Q: The target is a LysR family transcriptional regulator from Streptomyces hygroscopicus.

Target sequence: MDPRLPRCFLAVTEELHIGRAATRLHMRQPPLSRAIRKLEADLGAPLFDRTAAGVTLTPAGALGRDRGRSELLEATPFS

Starting nanobody, numbered sequentially along the chain: QVQLVESGGGLVQPGRSLRLSCAASGYSGSIIYGAWYRQAPGKQRELVASIFGDFLTRYADSVKGRFTISRDNGKNTVYLQMNSLKPEDTAVYYCNVYFSDYWGQGTQVTVSS

Co-folded model of the target and the binder:
Amino acid sequence: MDPRLPRCFLAVTEELHIGRAATRLHMRQPPLSRAIRKLEADLGAPLFDRTAAGVTLTPAGALGRDRGRSELLEATPFS
Amino acid sequence: QVQLVESGGGLVQPGRSLRLSCAASGYSGSIIYGAWYRQAPGKQRELVASIFGDFLTRYADSVKGRFTISRDNGKNTVYLQMNSLKPEDTAVYYCNVYFSDYWGQGTQVTVSS
Repeated sequence: MDPRLPRCFLAVTEELHIGRAATRLHMRQPPLSRAIRKLEADLGAPLFDRTAAGVTLTPAGALGRDRGRSELLEATPFS
Repeated sequence: QVQLVESGGGLVQPGRSLRLSCAASGYSGSIIYGAWYRQAPGKQRELVASIFGDFLTRYADSVKGRFTISRDNGKNTVYLQMNSLKPEDTAVYYCNVYFSDYWGQGTQVTVSS
């Protein structure tokens, strides 16, 4: 079974909406939001900006999306 | 089935160094998140260091300047370099690369004269 947190993070980067990401993951929205907040707290930096209009990526979040997306699609090796 | 194996612990004198390794197996992708936690007897498990990608790191105040977390993208391995070890660093060290409640057995670090 795939690791839980990377899938939560990537779903939010793709949907840019917590509710849609939760639906895609077959999760309720509050647990998904808590998982993302806990990740950001452990890292000491935000990965997303949340507003009433929706969700956007911070620069750190965008870098994490690009690396995570590449790895999940069996990205080209660096060498 | 994903498995995590911590290694590199031991008994060392104060001021010495150790390098811990956390190898993930059963997963072919690269690790984007890694963290080291430690638990001393009678205490709660605490975050020691975390890394996201190759651009965000965080350290507990008690280890800043002495410990360094790193990743090896090609080997699905996370490391903790521990320099200038002190008796208060004595603990079982655990890695977590999936931010889950899944924990391995850990690796014991004992710093004593």

A: All structures and effects on binding here are computed, not measured, and reflect how a structure prediction model judges the interface.

Q: What does Tyr98→Asp do in the binder's CDR3?

A: Predicted affinity falls. A small acid replaces an aromatic ring, but neither version is placed reliably on the target, so contacts cannot explain the drop.

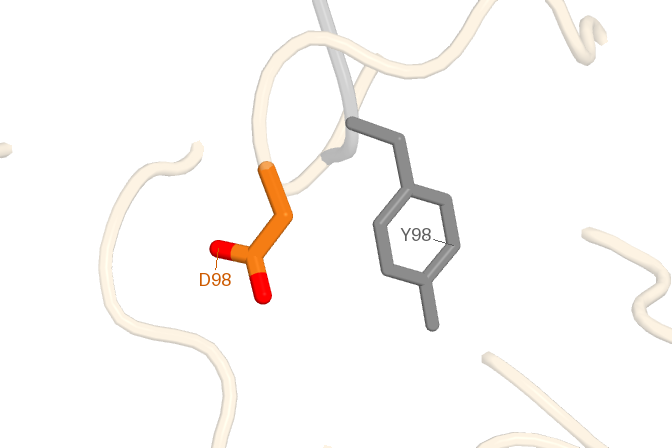
Tyr98→Asp is overlaid with the old side chain gray and the new one orange; target residues, blue in other close-ups, are too distant to appear. Dashes in these pictures mark polar contacts in a single prediction; a bond that most other predictions lack is treated as absent in the text.

Q: What about Ile51→Asp/Phe99→Met, in CDR2 and CDR3?

A: The calculation disfavors this pair relative to the start. It adds a charge and removes a ring, but the binding geometry stays uncertain, and so does the cause.

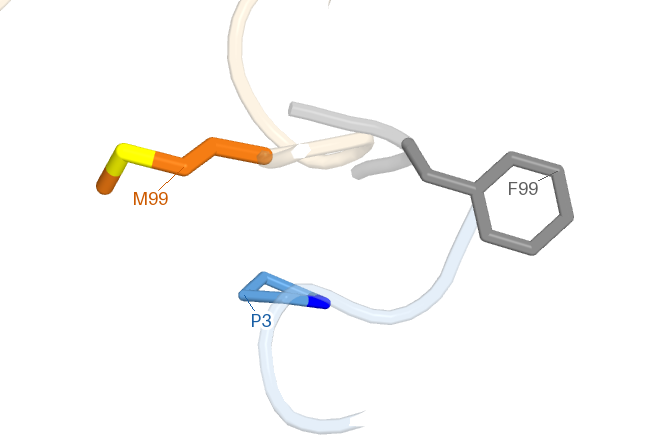
Phe99→Met is overlaid near target Pro3.

Q: And Arg58→Lys/Phe99→Leu, in the same loops?

A: Predicted affinity is about level with the start, which is retained. The mutations preserve a positive charge and a hydrophobic side chain, and the binder still has no settled position.

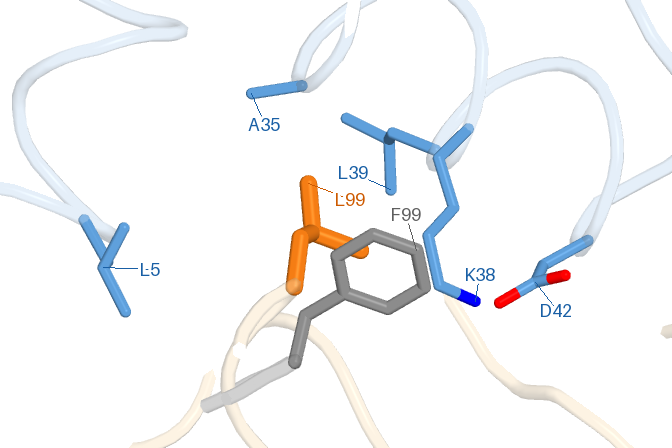
Phe99→Leu appears with target Leu5, Ala35, Lys38, Leu39 and Asp42.

Q: How does Arg58→Lys fare alone?

A: It leaves predicted affinity essentially unchanged and is not kept. This candidate does have a defined placement, with Lys58 hydrogen-bonding to the backbone of target Ala41 and resting against Leu43 and Gly44.

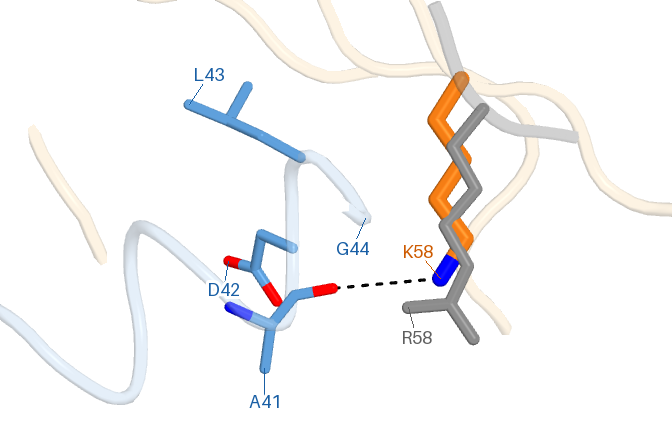
Arg58→Lys is shown beside target Ala41, Asp42, Leu43 and Gly44.

Q: What happens with Ser50→Gly/Ile51→Phe in CDR2?

A: By the model, it is about as likely to bind as the start, which remains the best design so far. Removing a hydroxyl and adding a neighboring ring leaves the docking unresolved.

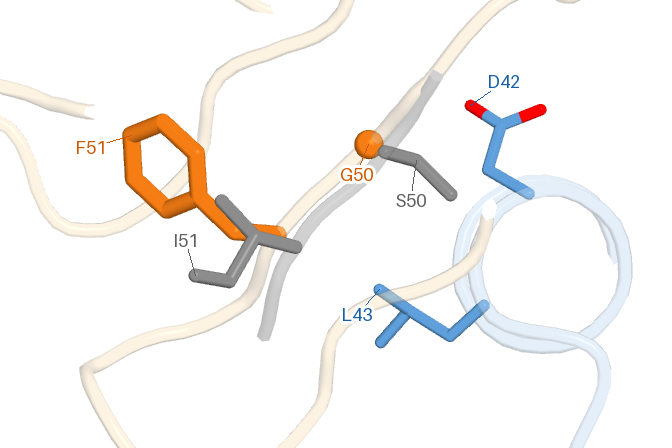
Ser50→Gly/Ile51→Phe appears with target Asp42 and Leu43.

Q: And Tyr27→Leu/Phe55→Asp, in CDR1 and CDR2?

A: Predicted affinity is lower than for the start. Both positions lose aromatic rings, but there is no dependable interface from which to read a reason.

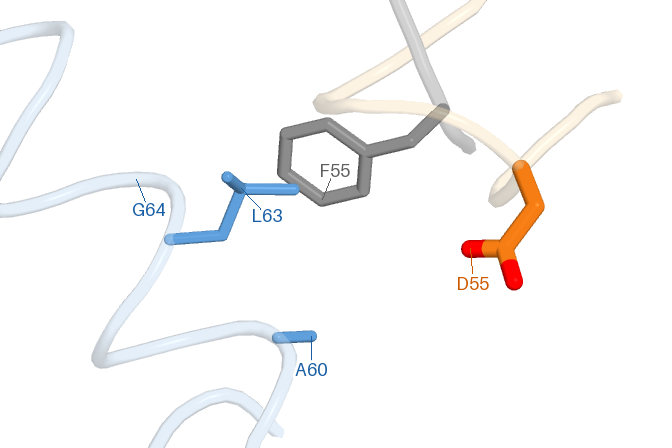
Phe55→Asp is drawn with target Ala60, Leu63 and Gly64.

Q: What does Gly29→Tyr/Gly53→Phe do in those loops?

A: Predicted affinity rises sharply, making this the best design so far. The binder now takes a definite position: Tyr29 lies against target Arg4, Pro6 and Arg7, while Phe53 covers target Gly64, Arg67, Gly68 and Glu71. Glycines leave a helix surface open, which plausibly suits a flat ring. Replacing the binder's own glycines may also stiffen its loops. Both mutations carry forward, and neither can take sole credit.

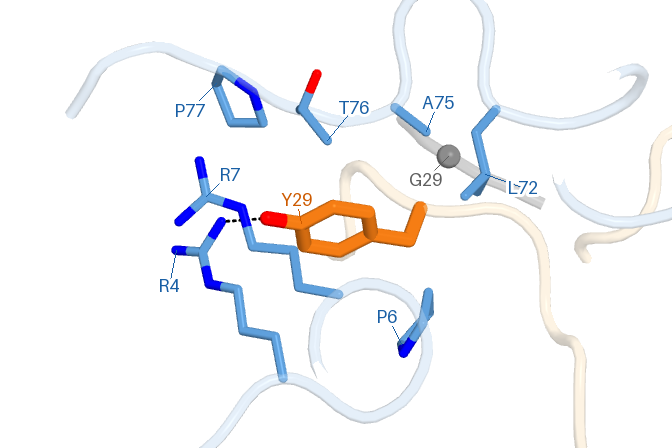
Gly29→Tyr is overlaid near target residues including Arg4, Pro6, Arg7 and Leu72.

Q: From there, what about Phe53→Asp/Phe99→Trp?

A: This candidate is far less likely to bind, by the model, and its placement becomes unreliable. Phe53 gives up its ring on the helix, and aspartate there might repel target Glu71. Tryptophan may be too bulky where Phe99 meets target Leu5, Lys38, Leu39 and Asp42. Either could be responsible, and both phenylalanines stay.

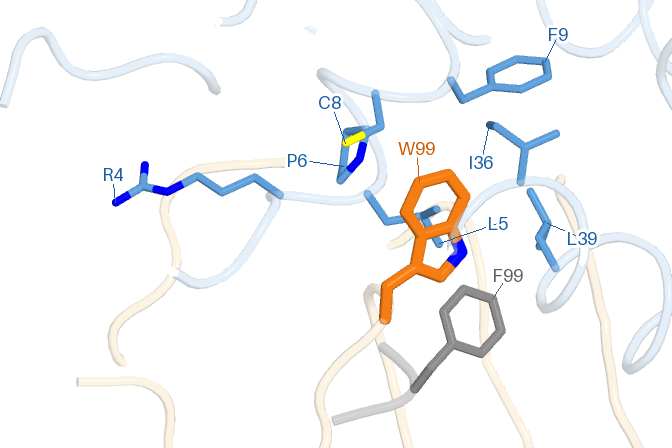
Phe99→Trp is superimposed on the earlier pose, near target residues including Leu5, Pro6, Phe9 and Leu39.

Q: How about Ile32→Phe in CDR1?

A: It is predicted to stabilize the complex and joins the best design so far. Isoleucine contacts target Leu5, Pro6 and Phe9; phenylalanine keeps Pro6 and Phe9 and trades Leu5 for Leu39. The larger ring probably fills this hydrophobic patch better. Elsewhere, binder Phe99 gains contact with target Arg4, and binder Tyr29 leaves target Arg7.

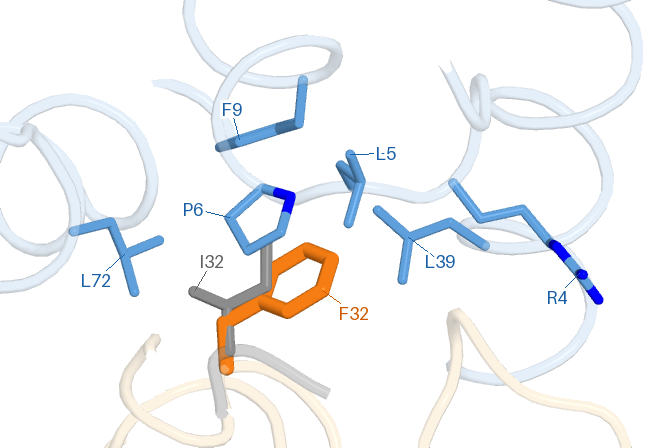
Ile32→Phe is shown among target residues including Leu5, Pro6, Phe9 and Leu39.

Q: What follows from Asp54→Lys/Phe99→Val, in CDR2 and CDR3?

A: Predicted affinity falls steeply, and the model no longer settles on a docking. Asp54 forms a salt bridge with target Arg67, so lysine would bring like charges together. Valine also shortens the side chain that touches target Arg4. The charge reversal is a plausible cause, but it is not isolated.

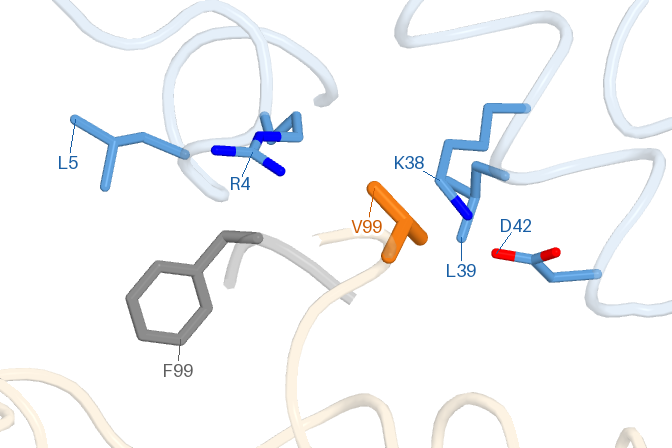
Phe99→Val is superimposed on the earlier pose beside target Arg4, Leu5, Lys38, Leu39 and Asp42.

Q: And Phe55→Met/Tyr98→Glu?

A: The calculation strongly disfavors it. In the best design so far, Phe55 in CDR2 sits on target Ala60, Leu63, Gly64 and Arg67, and Tyr98 leans on target Arg4. The candidate has no trustworthy placement. Flexible methionine may cover the helix less well than a ring, though the glutamate could matter too.

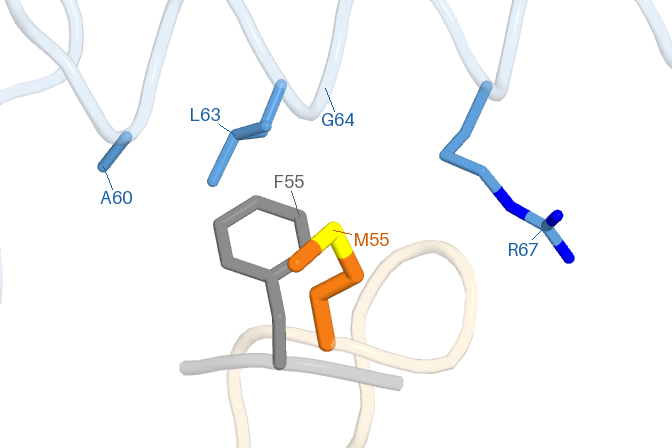
Phe55→Met appears with target Ala60, Leu63, Gly64 and Arg67.

Q: What does Tyr33→Leu do in CDR1?

A: It is predicted to destabilize the complex, so tyrosine stays. Tyr33 spans target Leu39, Asp42 and Leu43, whereas leucine reaches only the leucines, suggesting that hydrophobicity without reach is insufficient. Binder Tyr98 and Phe99 also lose target Arg4. Binder Tyr29 picks up target Leu72 and binder Ser30 hydrogen-bonds to target Glu71, apparently without compensating.

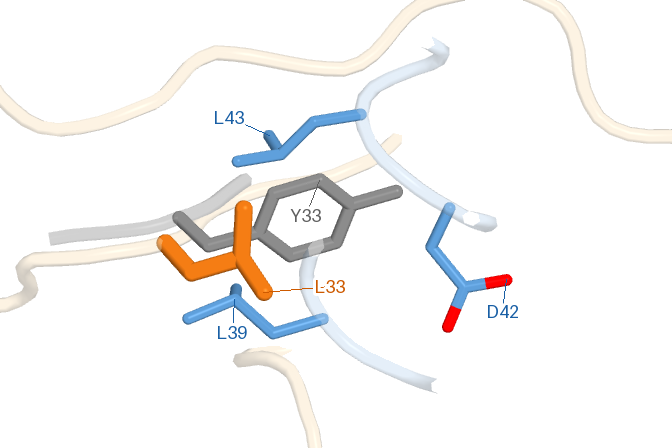
Tyr33→Leu is drawn with target Leu39, Asp42 and Leu43.

Q: And Phe52→Leu in CDR2?

A: Predicted affinity is lower, and phenylalanine is retained. Its ring bridges target Phe9, Leu39, Leu43, Leu47 and Gly64, while leucine keeps only Leu43 and Leu47, probably underfilling this hydrophobic hollow. Binder Leu56 gains target Ala45, but binder Tyr29 loses target Pro6, and Tyr98 and Phe99 part from target Arg4.

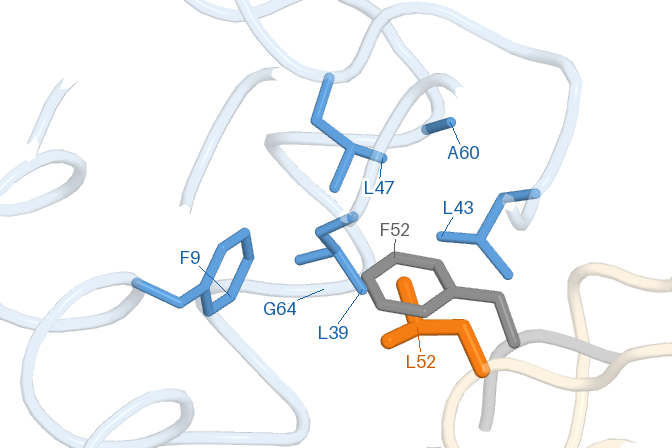
Phe52→Leu is shown among target Phe9, Leu39, Leu43, Leu47, Ala60 and Gly64.

Q: What about Ser30→Asn/Tyr33→Gly, both in CDR1?

A: By the model, binding becomes much less likely, with no clear docking left. Ser30 only grazes target Glu71 and Leu72, whereas glycine removes the whole side chain lying on target Leu39, Asp42 and Leu43. Losing that ring fits the Tyr33→Leu result, although asparagine may contribute.

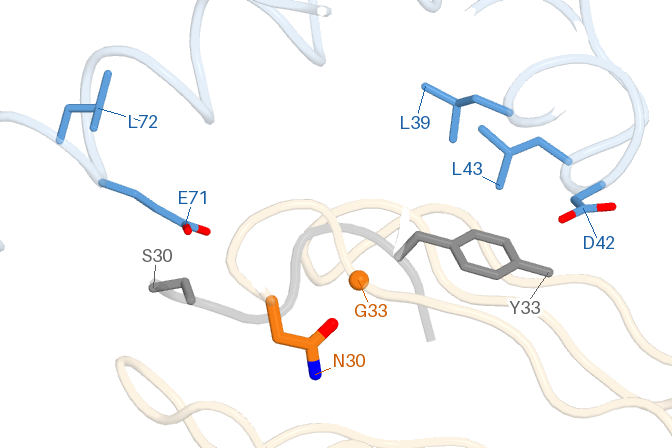
Ser30→Asn/Tyr33→Gly appears with target Leu39, Asp42, Leu43, Glu71 and Leu72.

Q: How does Arg58→Lys/Tyr98→Asp fare on the best design so far?

A: Predicted affinity is higher, and both mutations are kept. Lys58 retains arginine's hydrogen bond to the target's Ala41 backbone and its contacts with Leu43 and Gly44, but drops the bond to the Asp42 backbone. Asp98 touches target Leu5 and Pro6, whereas tyrosine touches Arg4. Binder Phe32 gains target Leu10 and Gly68, and binder Ser30 settles against target Glu71; binder Lys75 loses Glu71, and Phe99 loses target Arg4.

The gain may come from this reseating. Neither mutation helps the starting design alone, so the pairing or the changed background seems to matter.

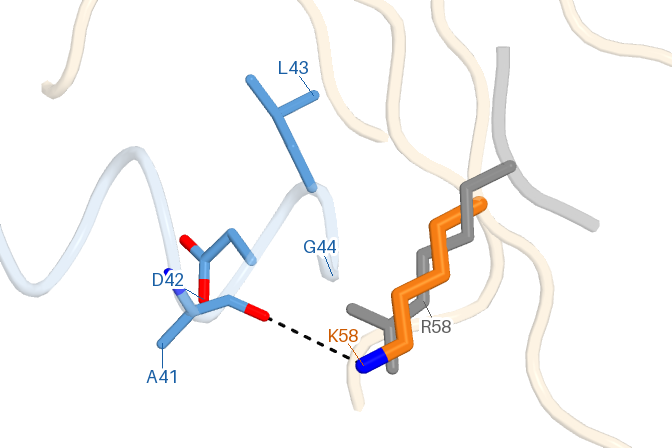
Arg58→Lys is drawn beside target Ala41, Asp42, Leu43 and Gly44.

Q: What does Ser28→His/Tyr33→Val do in CDR1?

A: The calculation disfavors the pair, and it is dropped. Either residue at position 28 merely brushes target Ala75. Tyr33 by now contacts target Leu5, Leu39, Asp42 and Leu43 and hydrogen-bonds to Asp42; valine keeps only Leu5, making it the likelier cause. Binder Phe52 also loses target Leu39, and Phe99 trades target Lys38 for Asp42. Binder Tyr29 gains a hydrogen bond to target Asp2 and contact with Pro3.

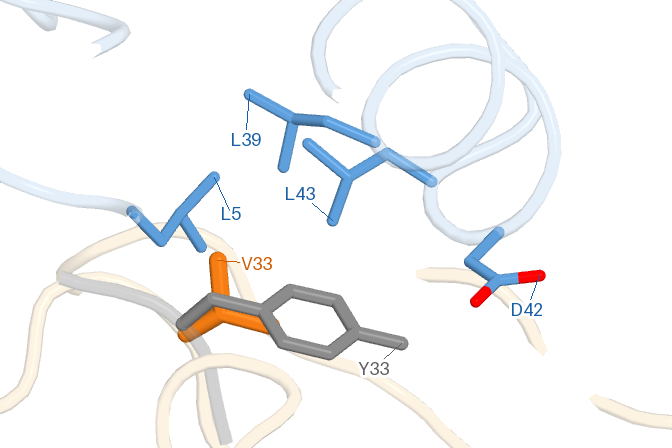
Tyr33→Val appears with target Leu5, Leu39, Asp42 and Leu43.

Q: Which design comes out best overall?

A: The one carrying Gly29→Tyr/Ile32→Phe/Gly53→Phe/Arg58→Lys/Tyr98→Asp. Its predicted affinity is far higher than the start's, and its interface is modelled with confidence.

Final sequence: QVQLVESGGGLVQPGRSLRLSCAASGYSYSIFYGAWYRQAPGKQRELVASIFFDFLTKYADSVKGRFTISRDNGKNTVYLQMNSLKPEDTAVYYCNVDFSDYWGQGTQVTVSS

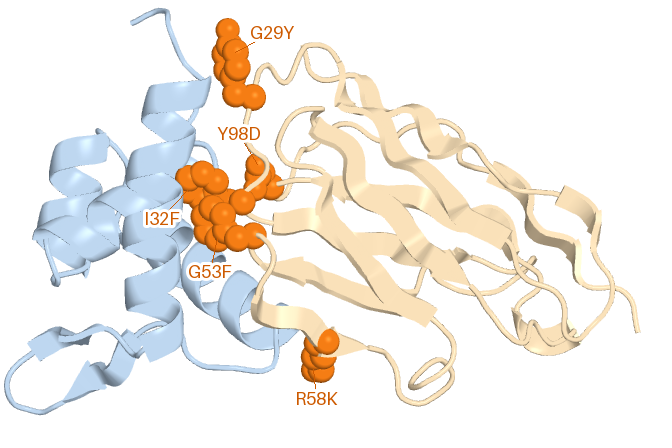
The whole final complex shows the target in pale blue and the binder in pale orange, with side chains that differ from the start as orange spheres.

Q: What does this target want from a binder?

A: The predictions favor an aromatic core in CDR1 and CDR2. Binder Phe32 and Phe52 meet the hydrophobic surface around target Phe9, while Tyr33 covers nearby leucines and hydrogen-bonds to target Asp42. Single mutations support a ring at each of these positions. Binder Phe53 and Phe55 lie along the helix around target Gly64, and Phe99 meets target Leu5, Lys38 and Leu39, though their support comes from paired mutations. Tyr29 is not among the final interface's main contacts.

Around that core, the favored design has matched polar groups. Binder Asp54 pairs with target Arg67, and binder Ser30 and framework Arg71 engage target Glu71. Binder Ser50 and Lys58 hydrogen-bond to the target backbone at Asp42 and Ala41, respectively, and the small Asp98 fits beside target Leu5 and Pro6.

The predictions argue against smaller, nonaromatic side chains at binder positions 32, 33 and 52 and, more tentatively, against acids at 53 or 55, a positive charge at 54, or replacing Phe55 or Phe99.